Antibody substitutions against a SpoVT-AbrB domain protein

The target is a SpoVT-AbrB domain-containing protein from Bacillaceae: MKKGPFFVKIWSNGQVMIPSYIRKKLNIQSGERVIVRTDGRTIQLMKNDSSTFENETIISSKGTVTIPSEIRNLCDIDVGEKLKIDWNEAMQKITFSLPDHMSTLSS

The starting binder is an antibody Fv: VH: QVQLQESGPGLVKPSQTLSLTCSFSGFSLSTKHVSVGWIRQPSGKGLEWLAHIKYDDSKYYNPSLKSRLTISKDTSKNQVSLKITSVTAADTAVYFCAHSGPRSGGFAYWGQGTLVTVSS VL: DIQMTQSTSSLSASVGDRVTITCRASQSIISILNWYQQKPGKAVKLLIYYASELQSGVPSRFSGSGSGTDYTLTISSLQQEDFATYFCQQKGPSTMTFGQGTKLEIK

Co-folded model of the target and the binder:
């Protein structure tokens, strides 16, 4: 049984895999539209968001999503970096973060 | 250690072009996701972002001033330049350059600023 | 463009006080929120980035919070050296905007 924590690599075209466990838990299917958001430190994917966001992407047949280049630039994400994935079933939200942007430096 | 220093003409006449240079040390503009920005502050007023330039030569300008601004870099000289055309008294301010490093989120290092006065 | 409003231009406080400075964005979409300190004769200092991350070398009495449109900088116990002007700043994909500043004065 897959439980986490999940980590995924970002590829040169901005693609990241959503792990199959998370896709099953959130009932995410290929061709589904998702909204991509950022606060500059985390990247959030949301299903069926009724907001005014224009950053939409489509889940590929292999369960990947493309992170827009503006968002990658805001977050300073390089090709080949590993992203931590968290998810919230109630909110239907997936969150990617760089591990070194997490508050692991609590004194 | 990261250090930045602005240099400029001090006094500029109206309608002329203001030219500013930021000379820096302790980092290179060839480093991925490094950027240098220009910010100004009129006396007794707030900070106004003017422009910034990134390691890959991408340039970003304050939309209200874009037609008058030109930013450029010389990576081999560790310099970033800003030109402001057709200056008026409203361009009188202290001008700062500042550095943003990879994943810093903001301008972590600032120069001391240089005063430019536009006066006939 | 996103406007940043600091509704209080000047604030008086005593050493030891808990001080909160607020900043409101005109919209909440994609932005990074930073806080800066400015003192006469000193270089401008980054205090907080990504709304809540403490910059290296900044005392732990400074903290930031907020999301969406409403952000705060808090000084938990004001020190003599904290009397300065404080600016919030948003960083979007292509532009940046500072708040007008809040001057913190000795009472």
């Amino acid at each position: 049984m897959k439980k986490g924590p999940f980590f995924v690599k970002i590829w040169s075209n901005g693609q990241v895999m959503i792990p199959s466990y998370i896709r099953k838990k959130l009932n995410i299917q290929s061709g589904e539209r998702v909204i991509v958001r950022t606060d500059g430190r985390t990247i959030q994917l949301m299903k069926n968001d009724s907001s005014t966001f224009e950053n939409e992407t489509i889940i590929s047949s292999k369960g990947t999503v493309t992170i827009p280049s503006e968002i990658r630039n805001l977050c300073d994400i390089d090709v080949g970096e590993k992203l931590k994935i968290d998810w919230n079933e109630a909110m239907q939200k997936i969150t990617f973060s760089l591990p070194d942007h997490m508050s692991t430096l609590s004194s | 250690q990261v250090q930045l220093q602005e240099s400029g003409p001090g006094l500029v006449k109206p309608s002329q072009t203001l030219s500013l240079t930021c000379s820096f040390s302790g980092f290179s503009l060839s480093t991925k996701h490094v950027s240098v920005g220009w910010i100004r502050q009129p006396s007794g007023k707030g900070l106004e972002w003017l422009a910034h330039i990134k390691y890959d030569d991408s340039k970003y300008y304050n939309p209200s001033l874009k037609s008058r601004l030109t930013i450029s870099k010389d990576t081999s000289k560790n310099q970033v330049s800003l030109k402001i055309t057709s200056v008026t008294a409203a361009d009188t301010a202290v001008y700062f350059c500042a550095h943003s490093g990879p994943r810093s989120g903001g301008f972590a290092y600032w120069g001391q600023g240089t005063l430019v006065t536009v006066s006939s | 463009d996103i406007q940043m409003t600091q509704s209080t231009s000047s604030l008086s406080a005593s050493v030891g006080d808990r001080v909160t400075i607020t900043c409101r964005a005109s919209q909440s979409i994609i932005s990074i929120l930073n806080w800066y300190q400015q003192k006469p004769g000193k270089a401008v200092k980054l205090l907080i980035y990504y709304a809540s991350e403490l910059q290296s070398g900044v005392p732990s009495r400074f903290s930031g919070s907020g999301s969406g449109t409403d952000y705060t900088l808090t000084i938990s116990s004001l020190q003599q050296e904290d009397f300065a002007t404080y600016f919030c700043q948003q960083k979007g994909p292509s532009t940046m905007t500072f708040g007008q500043g809040t001057k913190l004065e000795i009472k």

The site includes a helical stretch of the target around E70 and L74, the acidic D76, D78 and E81 that follow it, and the segment from T38 to R41. At the start, heavy H33 rests against target D76 and hydrogen-bonds to D78, while heavy R103 forms salt bridges with target E81 and D100. Light I32 and P93 both meet target L74, and light Y50 and E53 engage target R41.

Antibody residues are marked heavy or light and numbered sequentially along each chain. Each mutant is made from and compared with the incumbent, the best design so far. All structures and outcomes here come from computer predictions assessed at the interface, not from measurements.

Mutant 1. What does light I32N + light P93I do to binding? Prediction: It is expected to hurt. In the incumbent, light I32 in CDR-L1 lies against target G40 and L74, and light P93 in CDR-L3 against target E70 and L74. The mutant cannot be placed reliably on the target. Polar asparagine may be a poor cover for the leucine, but the effects of the two substitutions cannot be separated.

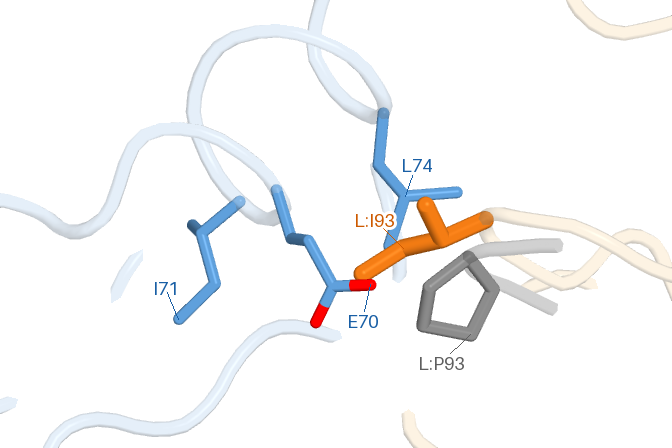
Light P93I is overlaid on the incumbent's pose near target E70, I71 and L74, with the old side chain gray, the new one orange and target residues blue. Dashes in these pictures mark polar contacts in a single prediction; the text follows the consensus of the predictions, so the two can differ.

Mutant 2. How does heavy K54Q + heavy R103T fare? Prediction: It is expected to reduce affinity greatly. Heavy R103 in CDR-H3 pairs with target E81 and D100 and leans on L98 and H101, whereas heavy K54 in CDR-H2 has no consistent contact. No dependable binding mode emerges for the mutant. Removing two positive charges may weaken attraction to this acidic surface, though neither loss is tested alone.

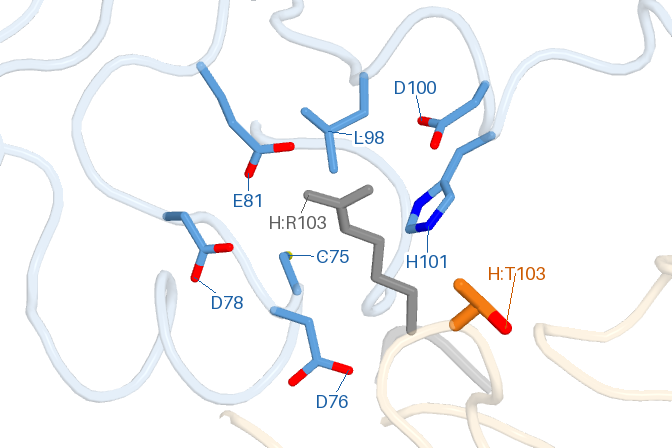
Heavy R103T is overlaid on the incumbent's pose near target D76, E81, L98, D100 and H101.

Mutant 3. What follows from heavy H33N + light I32R? Prediction: The pair is expected to hurt badly. Heavy H33 in CDR-H1 contacts target D76 and D78, and light I32 covers target G40 and L74. The mutant's placement is too uncertain to show new contacts. Asparagine can hydrogen-bond, but it may lack the reach and packing surface of the histidine ring.

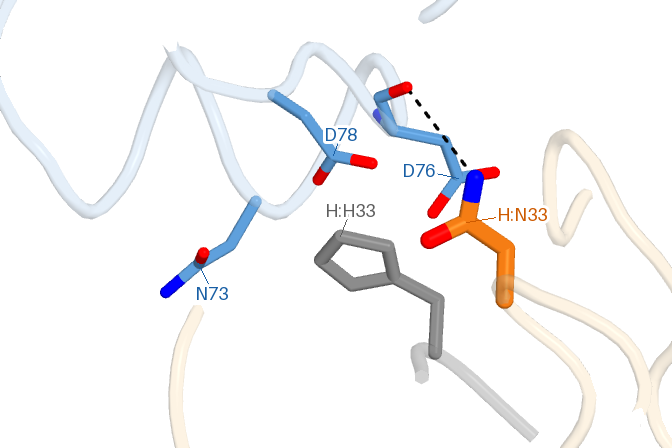
Heavy H33N is shown with target N73, D76 and D78.

Mutant 4. What is the effect of light S31Q + light S52W? Prediction: These substitutions are expected to reduce affinity. Neither serine, in CDR-L1 and CDR-L2 respectively, holds a regular contact, and the mutant has no trustworthy modelled complex. Larger side chains might crowd the loops, but the contacts do not explain the loss.

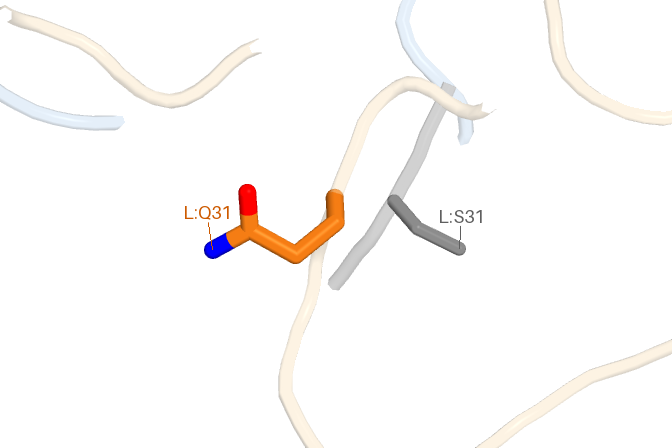
Light S31Q is shown with no target residue near enough to draw.

Mutant 5. How does light I30V + light I32R compare with the incumbent? Prediction: Affinity is expected to stay about the same. The antibody shifts, and light V30 settles against target T38 and L74, which the isoleucine only grazes. Light R32 keeps the contact with target G40 and trades packing on L74 for a hydrogen bond to its backbone and a salt bridge with D76. Since arginine is tolerated here, heavy H33N becomes the likelier cause of the loss in mutant 3.

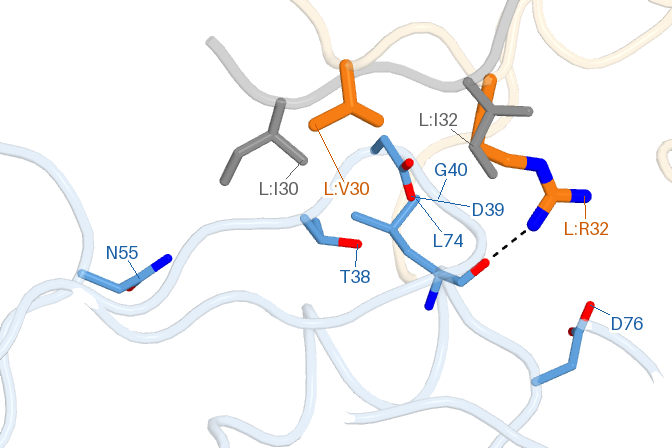
Light I32R and light I30V are shown with target T38, G40, L74 and D76.

Mutant 6. What does light K91L do on its own? Prediction: It is expected to hurt severely. Light K91 in CDR-L3 only brushes target L74, yet with leucine there the antibody finds no convincing position. So slight a contact does not explain the loss. The lysine may support the loop's shape or supply useful positive charge near an acidic site.

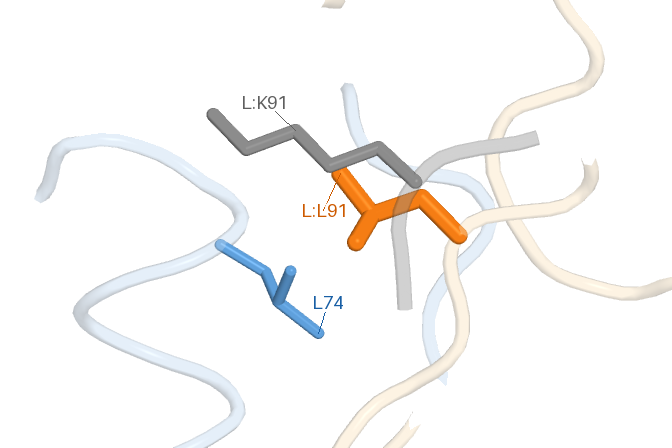
Light K91L is shown beside target L74.

Mutant 7. What happens with light I30L + light E53R? Prediction: Little change in affinity is expected. Light L30 sits more fully against target T38 and L74. In CDR-L2, the salt bridge from light E53 to target R41 gives way to two arginines in contact, their like charges close together. Elsewhere, heavy K32 gains a salt bridge to target D78, heavy R103 exchanges its pairing with target D100 for a hydrogen bond to the C75 backbone, and light P93 leaves target L74. The gains and losses plausibly cancel.

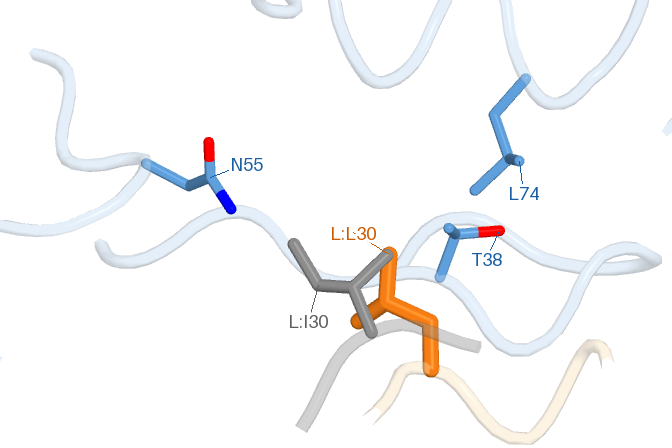
Light I30L is shown with target T38, N55 and L74.

Mutant 8. What comes of heavy R103N + light S52D? Prediction: The pair is expected to be roughly neutral. Heavy N103 loses the arginine's salt bridges to target E81 and D100 and finds no lasting replacement. Light D52, like the serine, has no regular partner. The antibody repositions, which may compensate, and the result suggests that heavy K54Q contributes to the loss in mutant 2.

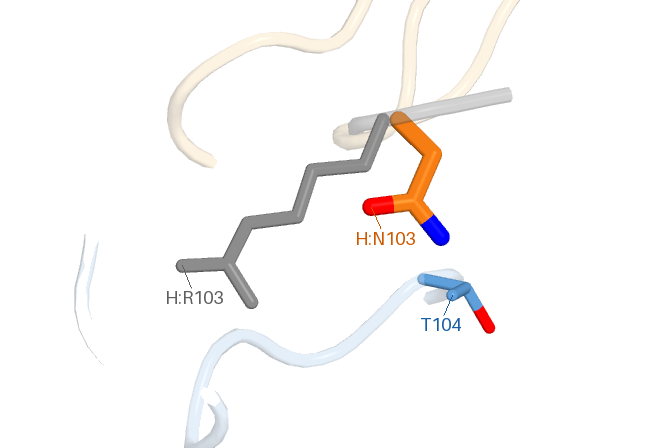
Heavy R103N is shown near target T104, with the incumbent overlaid on the new pose.

Mutant 9. How does binding respond to heavy R103Y + light Y50E? Prediction: This combination is expected to reduce affinity. Tyrosine cannot reproduce the salt bridges of heavy R103, and glutamate removes the ring that light Y50 in CDR-L2 lays against target G40 and R41. The new contacts are uncertain. Because mutant 8 tolerates losing the arginine, the missing ring is a reasonable suspect, even though glutamate could in principle pair with target R41.

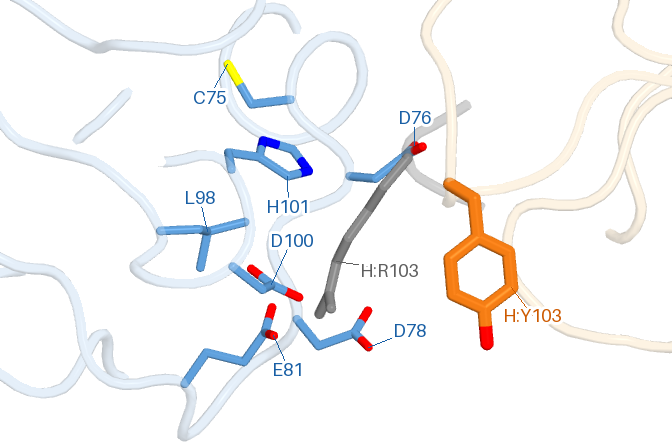
Heavy R103Y is overlaid on the incumbent's pose near target D76, E81, L98, D100 and H101.

Mutant 10. What is the result of heavy K32S + light S52N? Prediction: It is expected to leave affinity about where it is. Neither lysine nor serine at heavy 32 keeps a contact in this comparison. Light N52 adds a hydrogen bond to target R41 that the serine lacks, while heavy R103 loses its salt bridge with target D100, perhaps an even exchange.

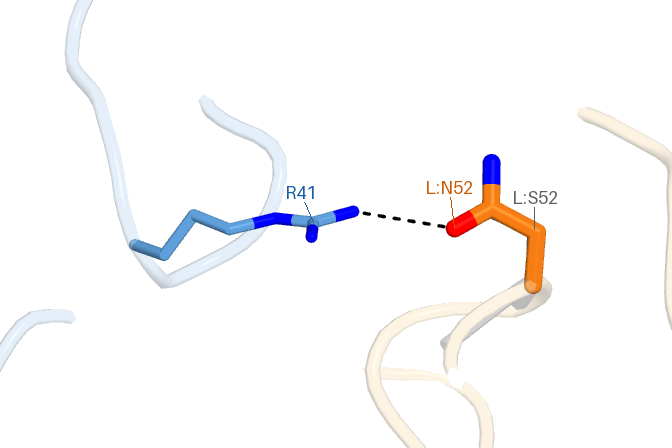
Light S52N is shown near target R41, with the incumbent overlaid on the new pose.

Mutant 11. Where does heavy S104Y + light I32D lead? Prediction: It is expected to reduce affinity sharply. Heavy S104 in CDR-H3 has no stable contact to lose, light I32 packs against target G40 and L74, and the mutant's binding mode is unresolved. Aspartate would put a negative charge beside the target's nonpolar L74 and near its acidic D76. That is a plausible penalty, although the bulky tyrosine may contribute too.

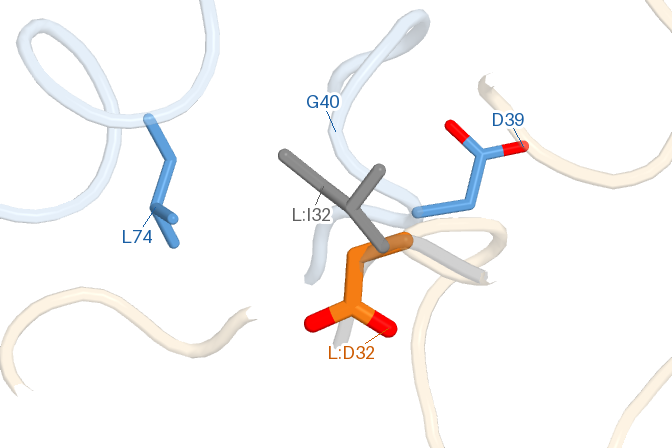
Light I32D is overlaid on the incumbent's pose near target D39, G40 and L74.

Mutant 12. What does heavy R103L + light S31Y bring? Prediction: It is expected neither to help nor to hurt appreciably. In a shifted pose, heavy L103 lacks the arginine's salt bridges and just reaches target H101. Light Y31 makes a glancing contact with target D39, where the serine has no steady partner. Again, the starting design seems able to offset losing heavy R103 by moving.

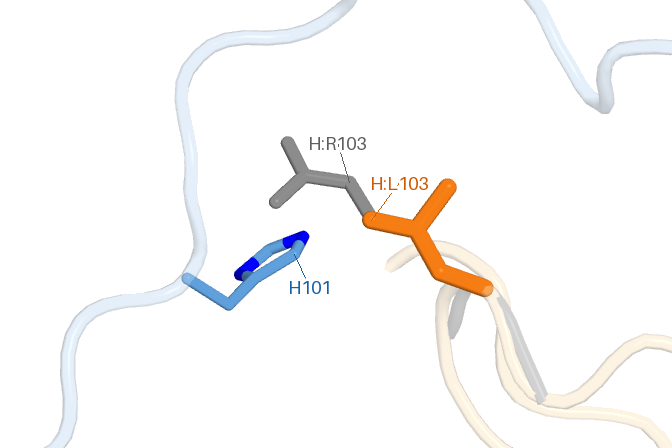
Heavy R103L is shown near target H101, with the incumbent overlaid on the new pose.

Mutant 13. How does light I30N + light I32Y perform? Prediction: The pair is expected to hurt. Both isoleucines face target L74, with light I30 also skimming target T38 and light I32 resting on target G40. The mutant yields no reliable arrangement. A polar amide together with a large ring may fit this patch less well than aliphatic side chains do, but neither can be singled out.

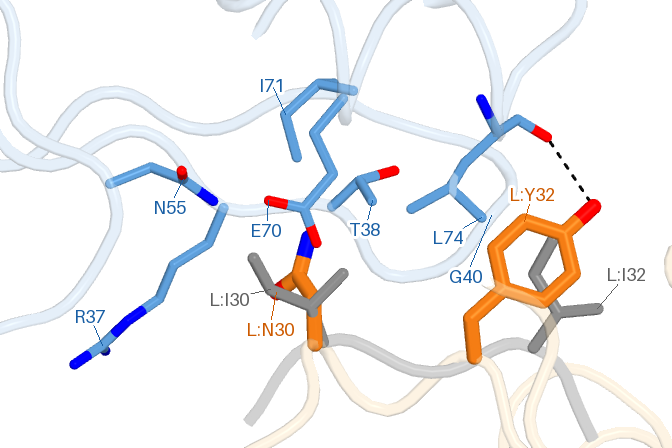
Light I32Y and light I30N are shown with target T38, G40, N55 and L74 among their neighbours.

Mutant 14. What does light I29Y do on its own? Prediction: It is expected to enhance affinity, and this mutant replaces the starting design as the incumbent. Light I29 in CDR-L1 has no persistent contact, whereas the tyrosine lightly touches target T38, E54 and N55. The antibody shifts, so that heavy K32 packs against target D78 and forms a salt bridge with it, and light I30 meets target N55. Heavy R103 loses target D100, and light P93 loses target L74. The tyrosine's own contacts are faint, so its benefit may come through this repositioning.

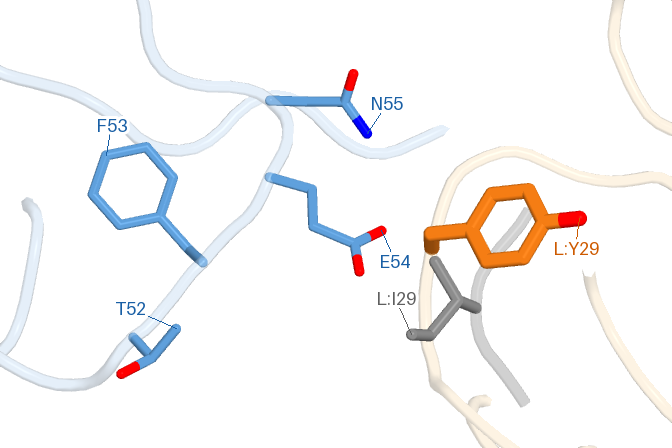
Light I29Y is shown with target T52, F53, E54 and N55.

Mutant 15. What happens on adding heavy S104Q + light M96Q? Prediction: The pair is expected to help, and both substitutions join light I29Y in the incumbent. Heavy Q104, longer than serine, just grazes target M102. Light 96 in CDR-L3 makes no sustained contact as either methionine or glutamine. These contacts explain little of the gain, and neither substitution can take the credit alone.

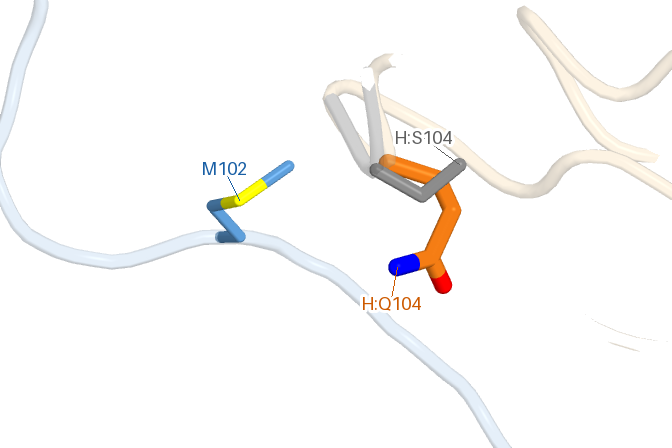
Heavy S104Q is shown beside target M102.

Mutant 16. How does heavy R103V + light E53W affect this incumbent? Prediction: It is expected to hurt greatly, so the incumbent stands. Heavy R103 now has a salt bridge with target E81 and backbone-mediated hydrogen bonds with target D76, and valine keeps none of them. Light W53 still lies against target R41 but cannot pair with its charge as glutamate does. As the antibody moves, heavy K32 and H33 lose their hold on target D78. New links form from heavy H33, K54 and Y55 to target E81, D76 and D78 respectively, but apparently do not make up for disrupting charge pairs on both chains.

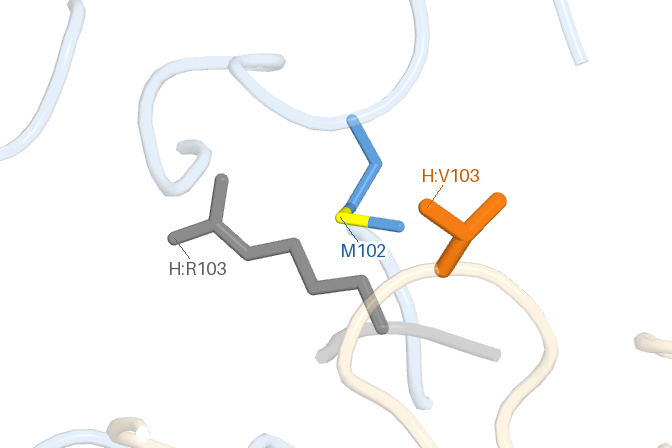
Heavy R103V is shown near target M102, with the incumbent overlaid on the new pose.

Mutant 17. What follows from heavy F107Y + light P93L? Prediction: These substitutions are expected to enhance affinity, and both are kept. In the incumbent, light P93 contacts only target E70, whereas leucine spreads across E70, I71 and L74. Heavy 107 in CDR-H3 has no regular contact before or after. Heavy K54 gains a salt bridge with target D76, while packing is lost between heavy K32 and target D78 and between light I30 and target T38 and N55. Fuller coverage of the helix's nonpolar face is a likely reason for the gain, though an indirect effect of the tyrosine remains possible.

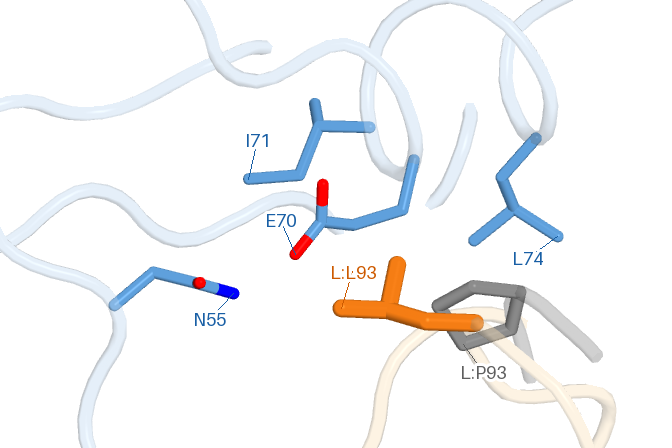
Light P93L is shown with target N55, E70, I71 and L74.

The best design overall is mutant 17, which carries heavy S104Q + heavy F107Y + light I29Y + light P93L + light M96Q. It is predicted to bind far better than the starting design, and its interface is modelled with confidence.

Its sequence is: VH: QVQLQESGPGLVKPSQTLSLTCSFSGFSLSTKHVSVGWIRQPSGKGLEWLAHIKYDDSKYYNPSLKSRLTISKDTSKNQVSLKITSVTAADTAVYFCAHSGPRQGGYAYWGQGTLVTVSS VL: DIQMTQSTSSLSASVGDRVTITCRASQSYISILNWYQQKPGKAVKLLIYYASELQSGVPSRFSGSGSGTDYTLTISSLQQEDFATYFCQQKGLSTQTFGQGTKLEIK

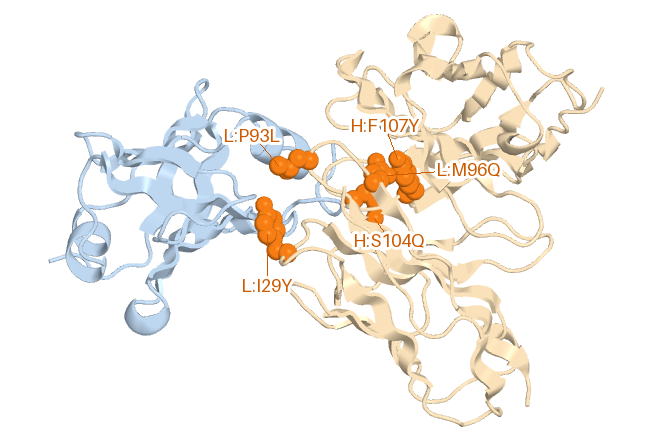
The whole final complex shows the target in pale blue and the antibody in pale orange, with side chains that differ from the start as orange spheres.

Against this target, the predictions favor nonpolar cover for the helix around L74, flanked by complementary charges. Light L93 and I32 supply aliphatic packing, and light K91 also rests on target L74. Arginine is tolerated at light 32 alongside light V30, without a gain. Along target R37 to R41, the favored design sets the rings of light Y29 against target R37 and light Y50 against target G40 and R41, with the small light S31 on target T38. Light E53 pairs with target R41, although that salt bridge is dispensable in one mutant.

On the target's acidic side, the predictions favor positive charges and hydrogen-bond donors: heavy K32 for target D78, heavy H33 for target D76 and D78, heavy K54 for target D76 and the N73 backbone, and heavy R103 for target D76 and E81. Heavy R103 is replaceable in some combinations, so it is best read as one part of a network.

The clearest substitution to avoid is light K91L, which is expected to hurt severely by itself. With less certainty, because the evidence comes from pairs, the predictions disfavor asparagine, aspartate or tyrosine at light 32, replacing heavy H33 or light Y50, enlarging light S31 and S52 together, and removing the charge of heavy R103 along with that of heavy K54 or light E53.